Side-chain preferences of a nanobody designed against ribosome hibernation promoting factor

The starting design is a nanobody (VHH) modeled with all three complementarity-determining regions (CDRs) against ribosome hibernation promoting factor from Pseudomonadota. All structures and binding effects described here are computed, and none has been tested by experiment.

Target sequence: MRIEVHGHDIEVTAALRDYVETRFRRVQRYLEQSDDIRVQLKLDKPRHCAEATVTRHGRTLHVDAAADDMYAAIDLLTDKLERALVRAKEKEHDQARRTGGLARSGGFG

Starting nanobody: QVQLQESGGGLVQPGGSLRLSCAASGFTISNAVMSWVRQAPGEGREWVSDILPYTGKTYYADSVKGRFTIARDNVKNTLYLLMDSLKSDDTAVYYCARNTGVRVNVELWQYWGQGTQVTVSS

A model of the two together, with the target as the first chain:
């Protein structure tokens, strides 16, 4: 997977970038190597906001989180992303059972 | 109650070494990004170094890279800055802080110590 980290009016330090990448390793097992992940970090004082968009073959999955510091916002974002990816995988499994065992990759066509 | 208290500053000659300490209470420093920041007379605060939670990965400003080392002792809940090859440009009040991730608004960083003076002069 490839992760792009962007700041809206904030500097994305090496520490912030490494923290996003380290925390997102937890969700890597639900991702494909071709997935494109865009993370945006911004400050809406005093809230620290983080959002992620995963793009897979033209389809997107979007989550966001906010907290009193940016590292906590990234932790919450990671939790939400994991839950969203798990739900997406479960939907693919349920659709495969309904179609007589033909697997669908959640719109990868 | 969260408290940070720096110590170990002093007067030192160019080329000398110093170890700063920052005793923390009220939170576990290994669970936070901890930073050293310095402020020279008449100047703004300059970020010096970070240490990340869990992994302990470290980052340094270009002006101190190779000369300074940030470290923590999780048993003592204490942050350190080991300073070698000190120069007159390193003269400043040094602060430890709990870093919130946004340097443009360091005033939003949650906790700061009172600072310890480092003076490098011949």
């Amino acid at each position: 997977m490839r992760i792009e980290v962007h700041g809206h009016d904030i500097e994305v330090t090496a520490a912030l970038r490494d923290y996003v990448e380290t925390r997102f390793r937890r969700v890597q097992r639900y991702l494909e190597q071709s997935d494109d992940i865009r993370v945006q970090l911004k400050l809406d004082k005093p809230r620290h906001c983080a959002e992620a968009t995963v793009t897979r073959h033209g389809r997107t999955l979007h989550v966001d989180a906010a907290a009193d510091d940016m590292y906590a916002a990234i932790d919450l974002l990671t939790d939400k992303l994991e839950r969203a990816l798990v739900r997406a995988k479960e939907k693919e499994h349920d659709q495969a059972r309904r179609t007589g065992g033909l697997a669908r990759s959640g719109g990868f066509g | 109650q969260v408290q940070l208290q720096e110590s170990g500053g002093g007067l030192v000659q160019p080329g000398g070494s110093l170890r700063l300490s920052c005793a923390a209470s009220g939170f576990t420093i290994s669970n936070a990004v901890m930073s050293w920041v310095r402020q020279a007379p008449g100047e703004g605060r300059e970020w010096v170094s970070d240490i990340l939670p869990y992994t302990g990965k470290t980052y340094y400003a270009d002006s101190v890279k190779g000369r300074f080392t940030i470290a923590r002792d999780n048993v003592k809940n204490t942050l350190y800055l080991l300073m070698d090859s000190l120069k007159s440009d390193d003269t400043a009040v040094y602060y430890c802080a709990r870093n919130t991730g946004v340097r443009v608004n360091v005033e939003l960083w949650q906790y700061w110590g009172q600072g310890t003076q480092v003076t490098v002069s011949s």

Residues are numbered sequentially along each chain, not by an antibody scheme. In CDR1, V33 rests on target Y71. CDR2 lies along a target helix, with L52 against A15, P53 against Y19, Y59 across A14, A15 and D18, and K57 in a salt bridge with D18. CDR3 covers target loops and a strand: T100 meets D69 and M70, V102 meets I10, R103 meets T13, and N105 and L108 share L43, with L108 also reaching K45. Each variant is compared with its parent, the best design up to that point.

V102L, in CDR3, has a negative predicted effect. The parent's valine sits against target I10, whereas the leucine variant cannot be placed reliably on the target. The longer side chain may fit poorly, but there are no dependable contacts to show how.

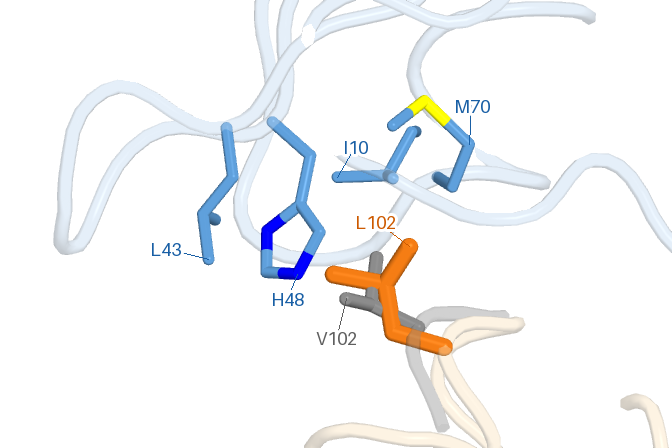
V102L with target I10, L43, H48 and M70, showing the old side chain in gray, the new one in orange and target residues in blue. Each close-up shows one of several predicted models, with close polar atoms joined by dashes; the text counts only contacts that most of the models share.

Predicted affinity is lower with R103Y, at the next CDR3 position. Arginine lies against target T13, and with tyrosine the complex has no well-defined arrangement. A rigid ring may be unable to follow this surface as a flexible arginine can.

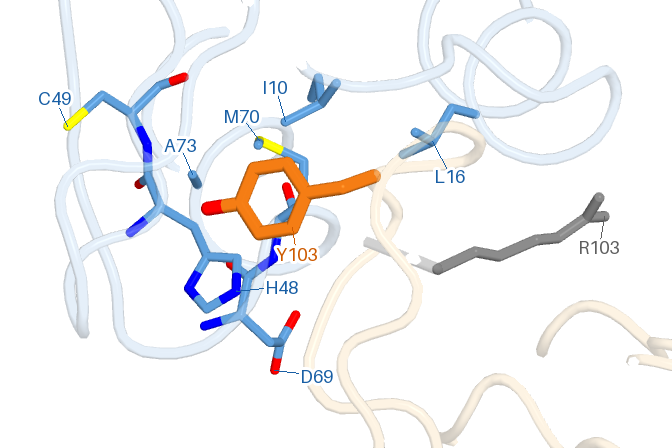
R103Y laid onto the parent's pose, with target residues including I10, H48, D69 and M70.

The CDR3 mutation N105K leaves predicted affinity about the same. Asparagine touches target L43, while lysine finds no consistent partner, and binder L108 also loses its contact with L43. These contacts seem to contribute little here, and the starting design remains the parent.

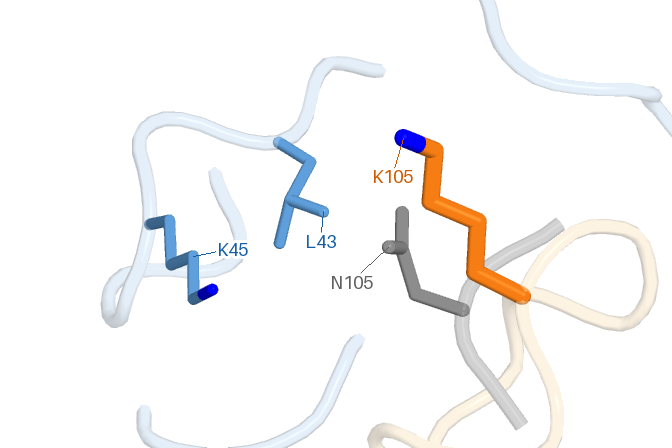
N105K with target L43 and K45.

Y59F, in CDR2, gives higher predicted affinity and is carried forward. Phenylalanine keeps the ring across target A14, A15 and D18 but gives up tyrosine's hydrogen bond to D18. That bond is apparently dispensable, perhaps because it does not repay the cost of stripping water from the hydroxyl and carboxylate.

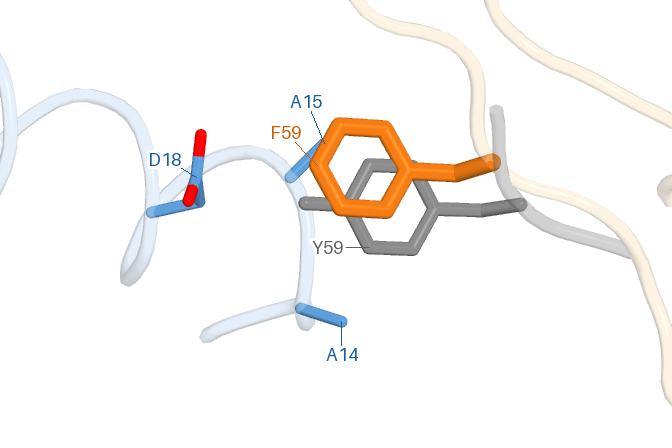
Y59F with target A14, A15 and D18.

On the parent carrying F59, V102L lowers predicted affinity. This time the leucine can be placed, and it extends from valine's partner, target I10, to L43 and H48 in the strands. Touching more of the target brings no benefit, possibly because the extra bulk strains the fit of CDR3.

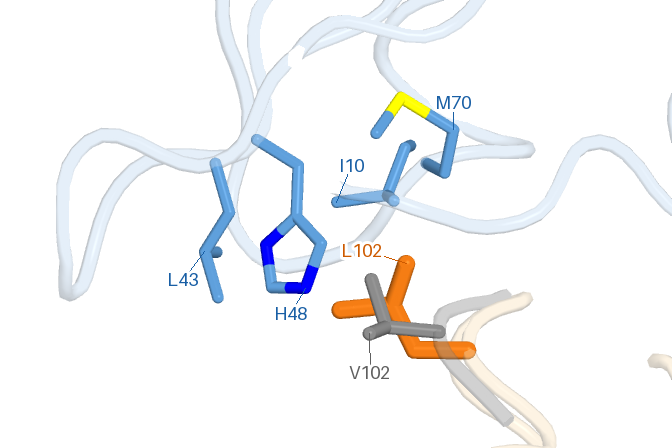
V102L with target I10, L43, H48 and M70.

The predicted effect of F59T is strongly negative. Threonine replaces the ring that covers target A14, A15 and D18, and no reliable binding mode emerges. Together with Y59F, this suggests that the small helical alanines call for a broad, nonpolar face.

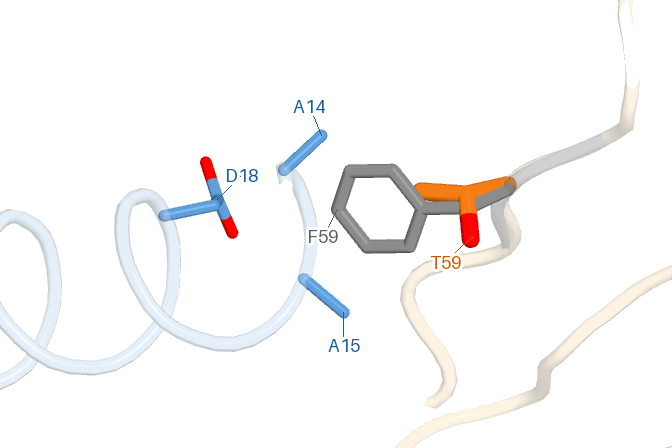
F59T laid onto the parent's pose, with target A14, A15 and D18.

T100H, in CDR3, reduces predicted affinity. The backbone-to-backbone hydrogen bond with target M70 survives, but histidine loses threonine's packing against D69. The larger imidazole probably cannot settle as closely against this target loop.

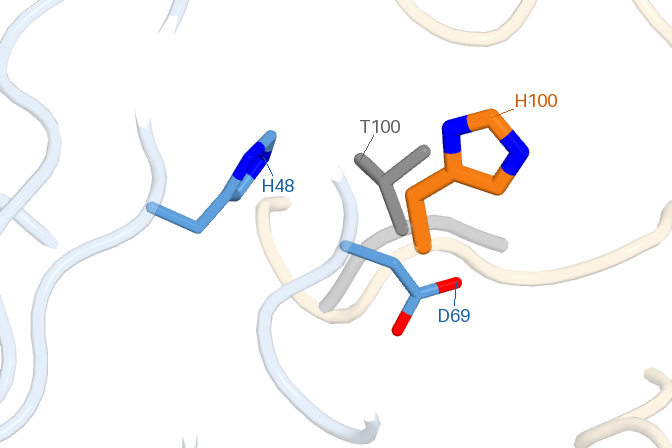
T100H with target H48 and D69.

With G101Y, also in CDR3, predicted affinity is much lower. Glycine only grazes target E11, L16, M70 and Y71, and the tyrosine variant has no trustworthy placement. There may be no room for a ring here, or the loop may need glycine's backbone freedom.

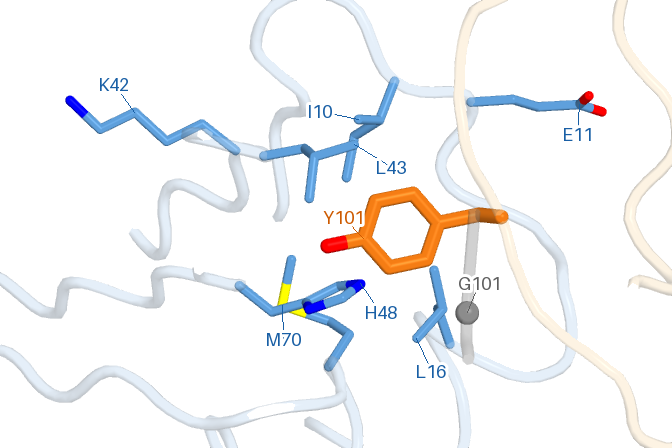
G101Y with target residues including I10, E11, L16 and M70.

V104K has a positive predicted effect and joins Y59F in the parent. This CDR3 valine has no persistent target contact, whereas lysine forms a hydrogen bond to the backbone of target D9. Its length and terminal amine plausibly let an idle position engage the target loop.

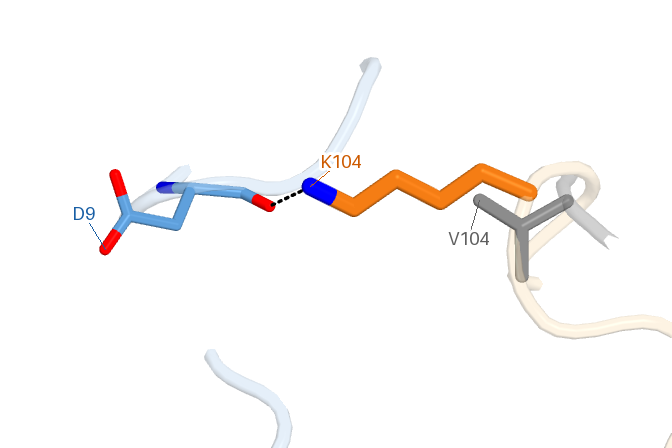
V104K with target D9.

In CDR2, L52H sharply lowers predicted affinity. Leucine in this parent only brushes target A15, D18 and Y19. Histidine sits more firmly against A15 and Y19, but binder V102 loses its contact with target I10. A polar ring against the helix may shift the nanobody enough to disturb CDR3.

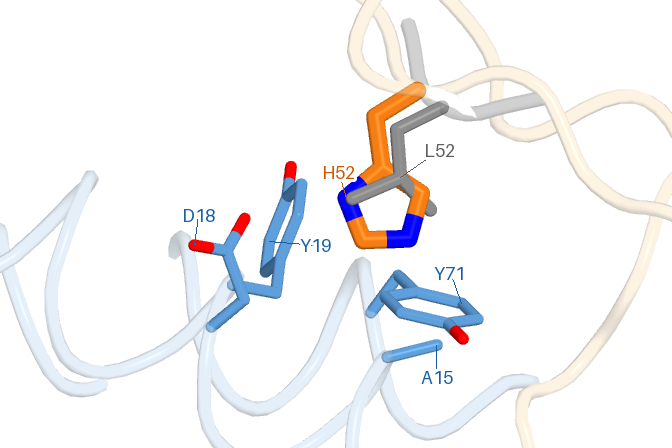
L52H with target A15, D18, Y19 and Y71.

A large negative predicted effect follows from V102Y. Where valine fits against target I10, tyrosine leaves the binding geometry unresolved. The penalty exceeds that of leucine, consistent with a site that tolerates added volume poorly.

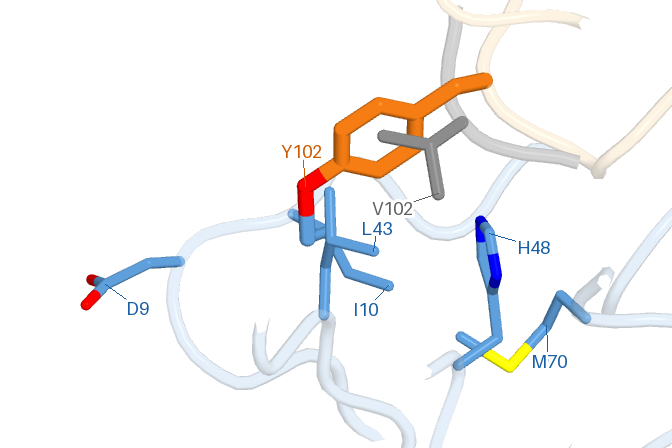
V102Y with target D9, I10, L43, H48 and M70.

L52T gives far lower predicted affinity. Threonine rests on target A15 in place of leucine's light contacts along the helix, and binder F59 loses its packing on target D18. Since histidine and threonine both fare badly, leucine's nonpolar shape appears to matter more than its sparse contacts imply.

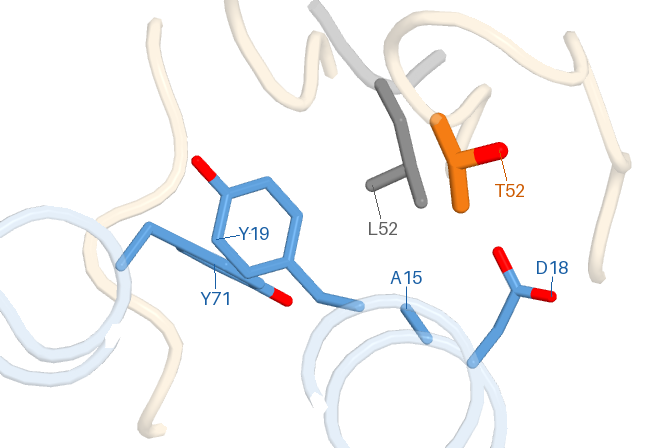
L52T with target A15, D18, Y19 and Y71.

For T100S, the predicted effect is negative. Serine retains the contact with target D69 and the backbone bond to M70, and it also touches H48. Elsewhere, binder R98 loses a salt bridge to target D69, K104 its bond to D9, and N105 its contact with L43. Threonine's methyl group may therefore help to hold CDR3 in shape.

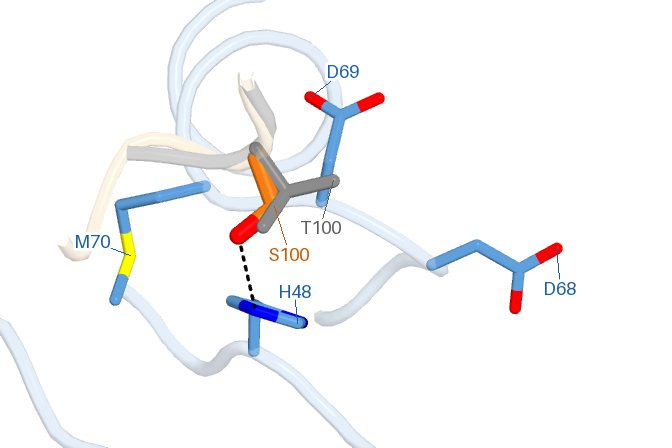
T100S with target H48, D68, D69 and M70.

G101Y, now on the parent carrying K104, causes a steep fall in predicted affinity. Glycine lies in glancing contact with target L16, M70 and Y71, and tyrosine again prevents a reliable placement. The same result on two parents suggests a constraint intrinsic to this position.

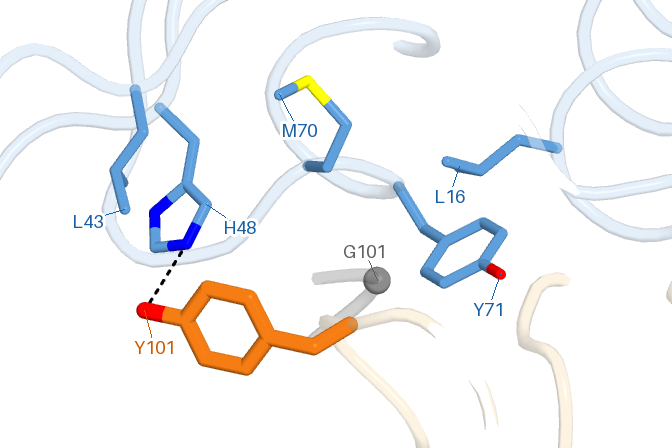
G101Y with target L16, L43, H48, M70 and Y71.

Predicted affinity is higher with V33A, in CDR1, and the mutation is retained. Alanine still touches target Y71, which now also meets binder L52 and P53. Binder T100 gains contact with target H48, although the salt bridge from binder R98 to D69 is lost. The smaller side chain seems to let CDR2 close around Y71.

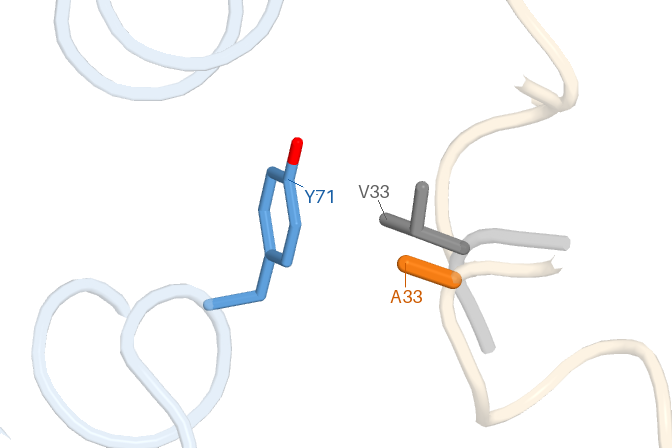
V33A with target Y71.

T100V has a negative predicted effect. Valine is nearly the same shape as threonine and preserves the packing on target H48 and D69 and the backbone bond to M70. It cannot make the hydrogen bond that threonine forms with H48 in this parent, and binder E107 loses its salt bridge to target K45. With the histidine and serine results, this suggests that both the hydroxyl and the compact branched shape matter.

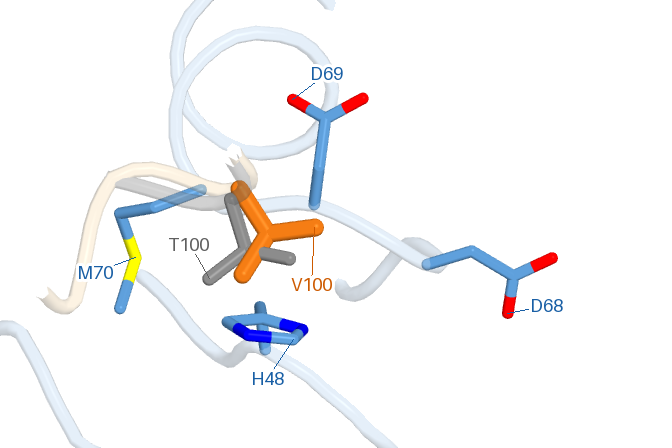
T100V with target H48, D68, D69 and M70.

The best design of the series combines V33A, Y59F and V104K. Its predicted affinity is much higher than that of the starting design, and its interface is modeled with confidence.

Final nanobody: QVQLQESGGGLVQPGGSLRLSCAASGFTISNAAMSWVRQAPGEGREWVSDILPYTGKTFYADSVKGRFTIARDNVKNTLYLLMDSLKSDDTAVYYCARNTGVRKNVELWQYWGQGTQVTVSS

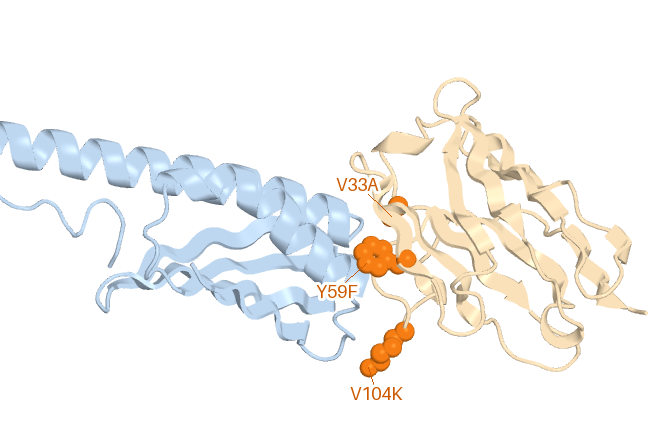
The final complex, with the target in pale blue, the binder in pale orange and the side chains changed by V33A, Y59F and V104K as orange spheres.

Against this target, the predictions favor a nonpolar surface facing the helices: phenylalanine at binder position 59 over A14, A15 and D18, L52 and P53 against Y19 and Y71, and a small alanine at 33 beside Y71. In CDR3 they favor threonine at 100 to engage target H48, D69 and M70, glycine at 101, a compact valine at 102 against I10, arginine over tyrosine at 103, and lysine at 104, although its bond to D9 is not among the final model's steady contacts. Salt bridges from binder K57 to D18 and E107 to K45 accompany this packing but are not probed directly, and position 105 tolerates lysine. The predictions disfavor added bulk at 100 to 102, polar replacements at 52 and loss of the ring at 59, and they give little reason to prefer a side chain merely because it touches more of the target.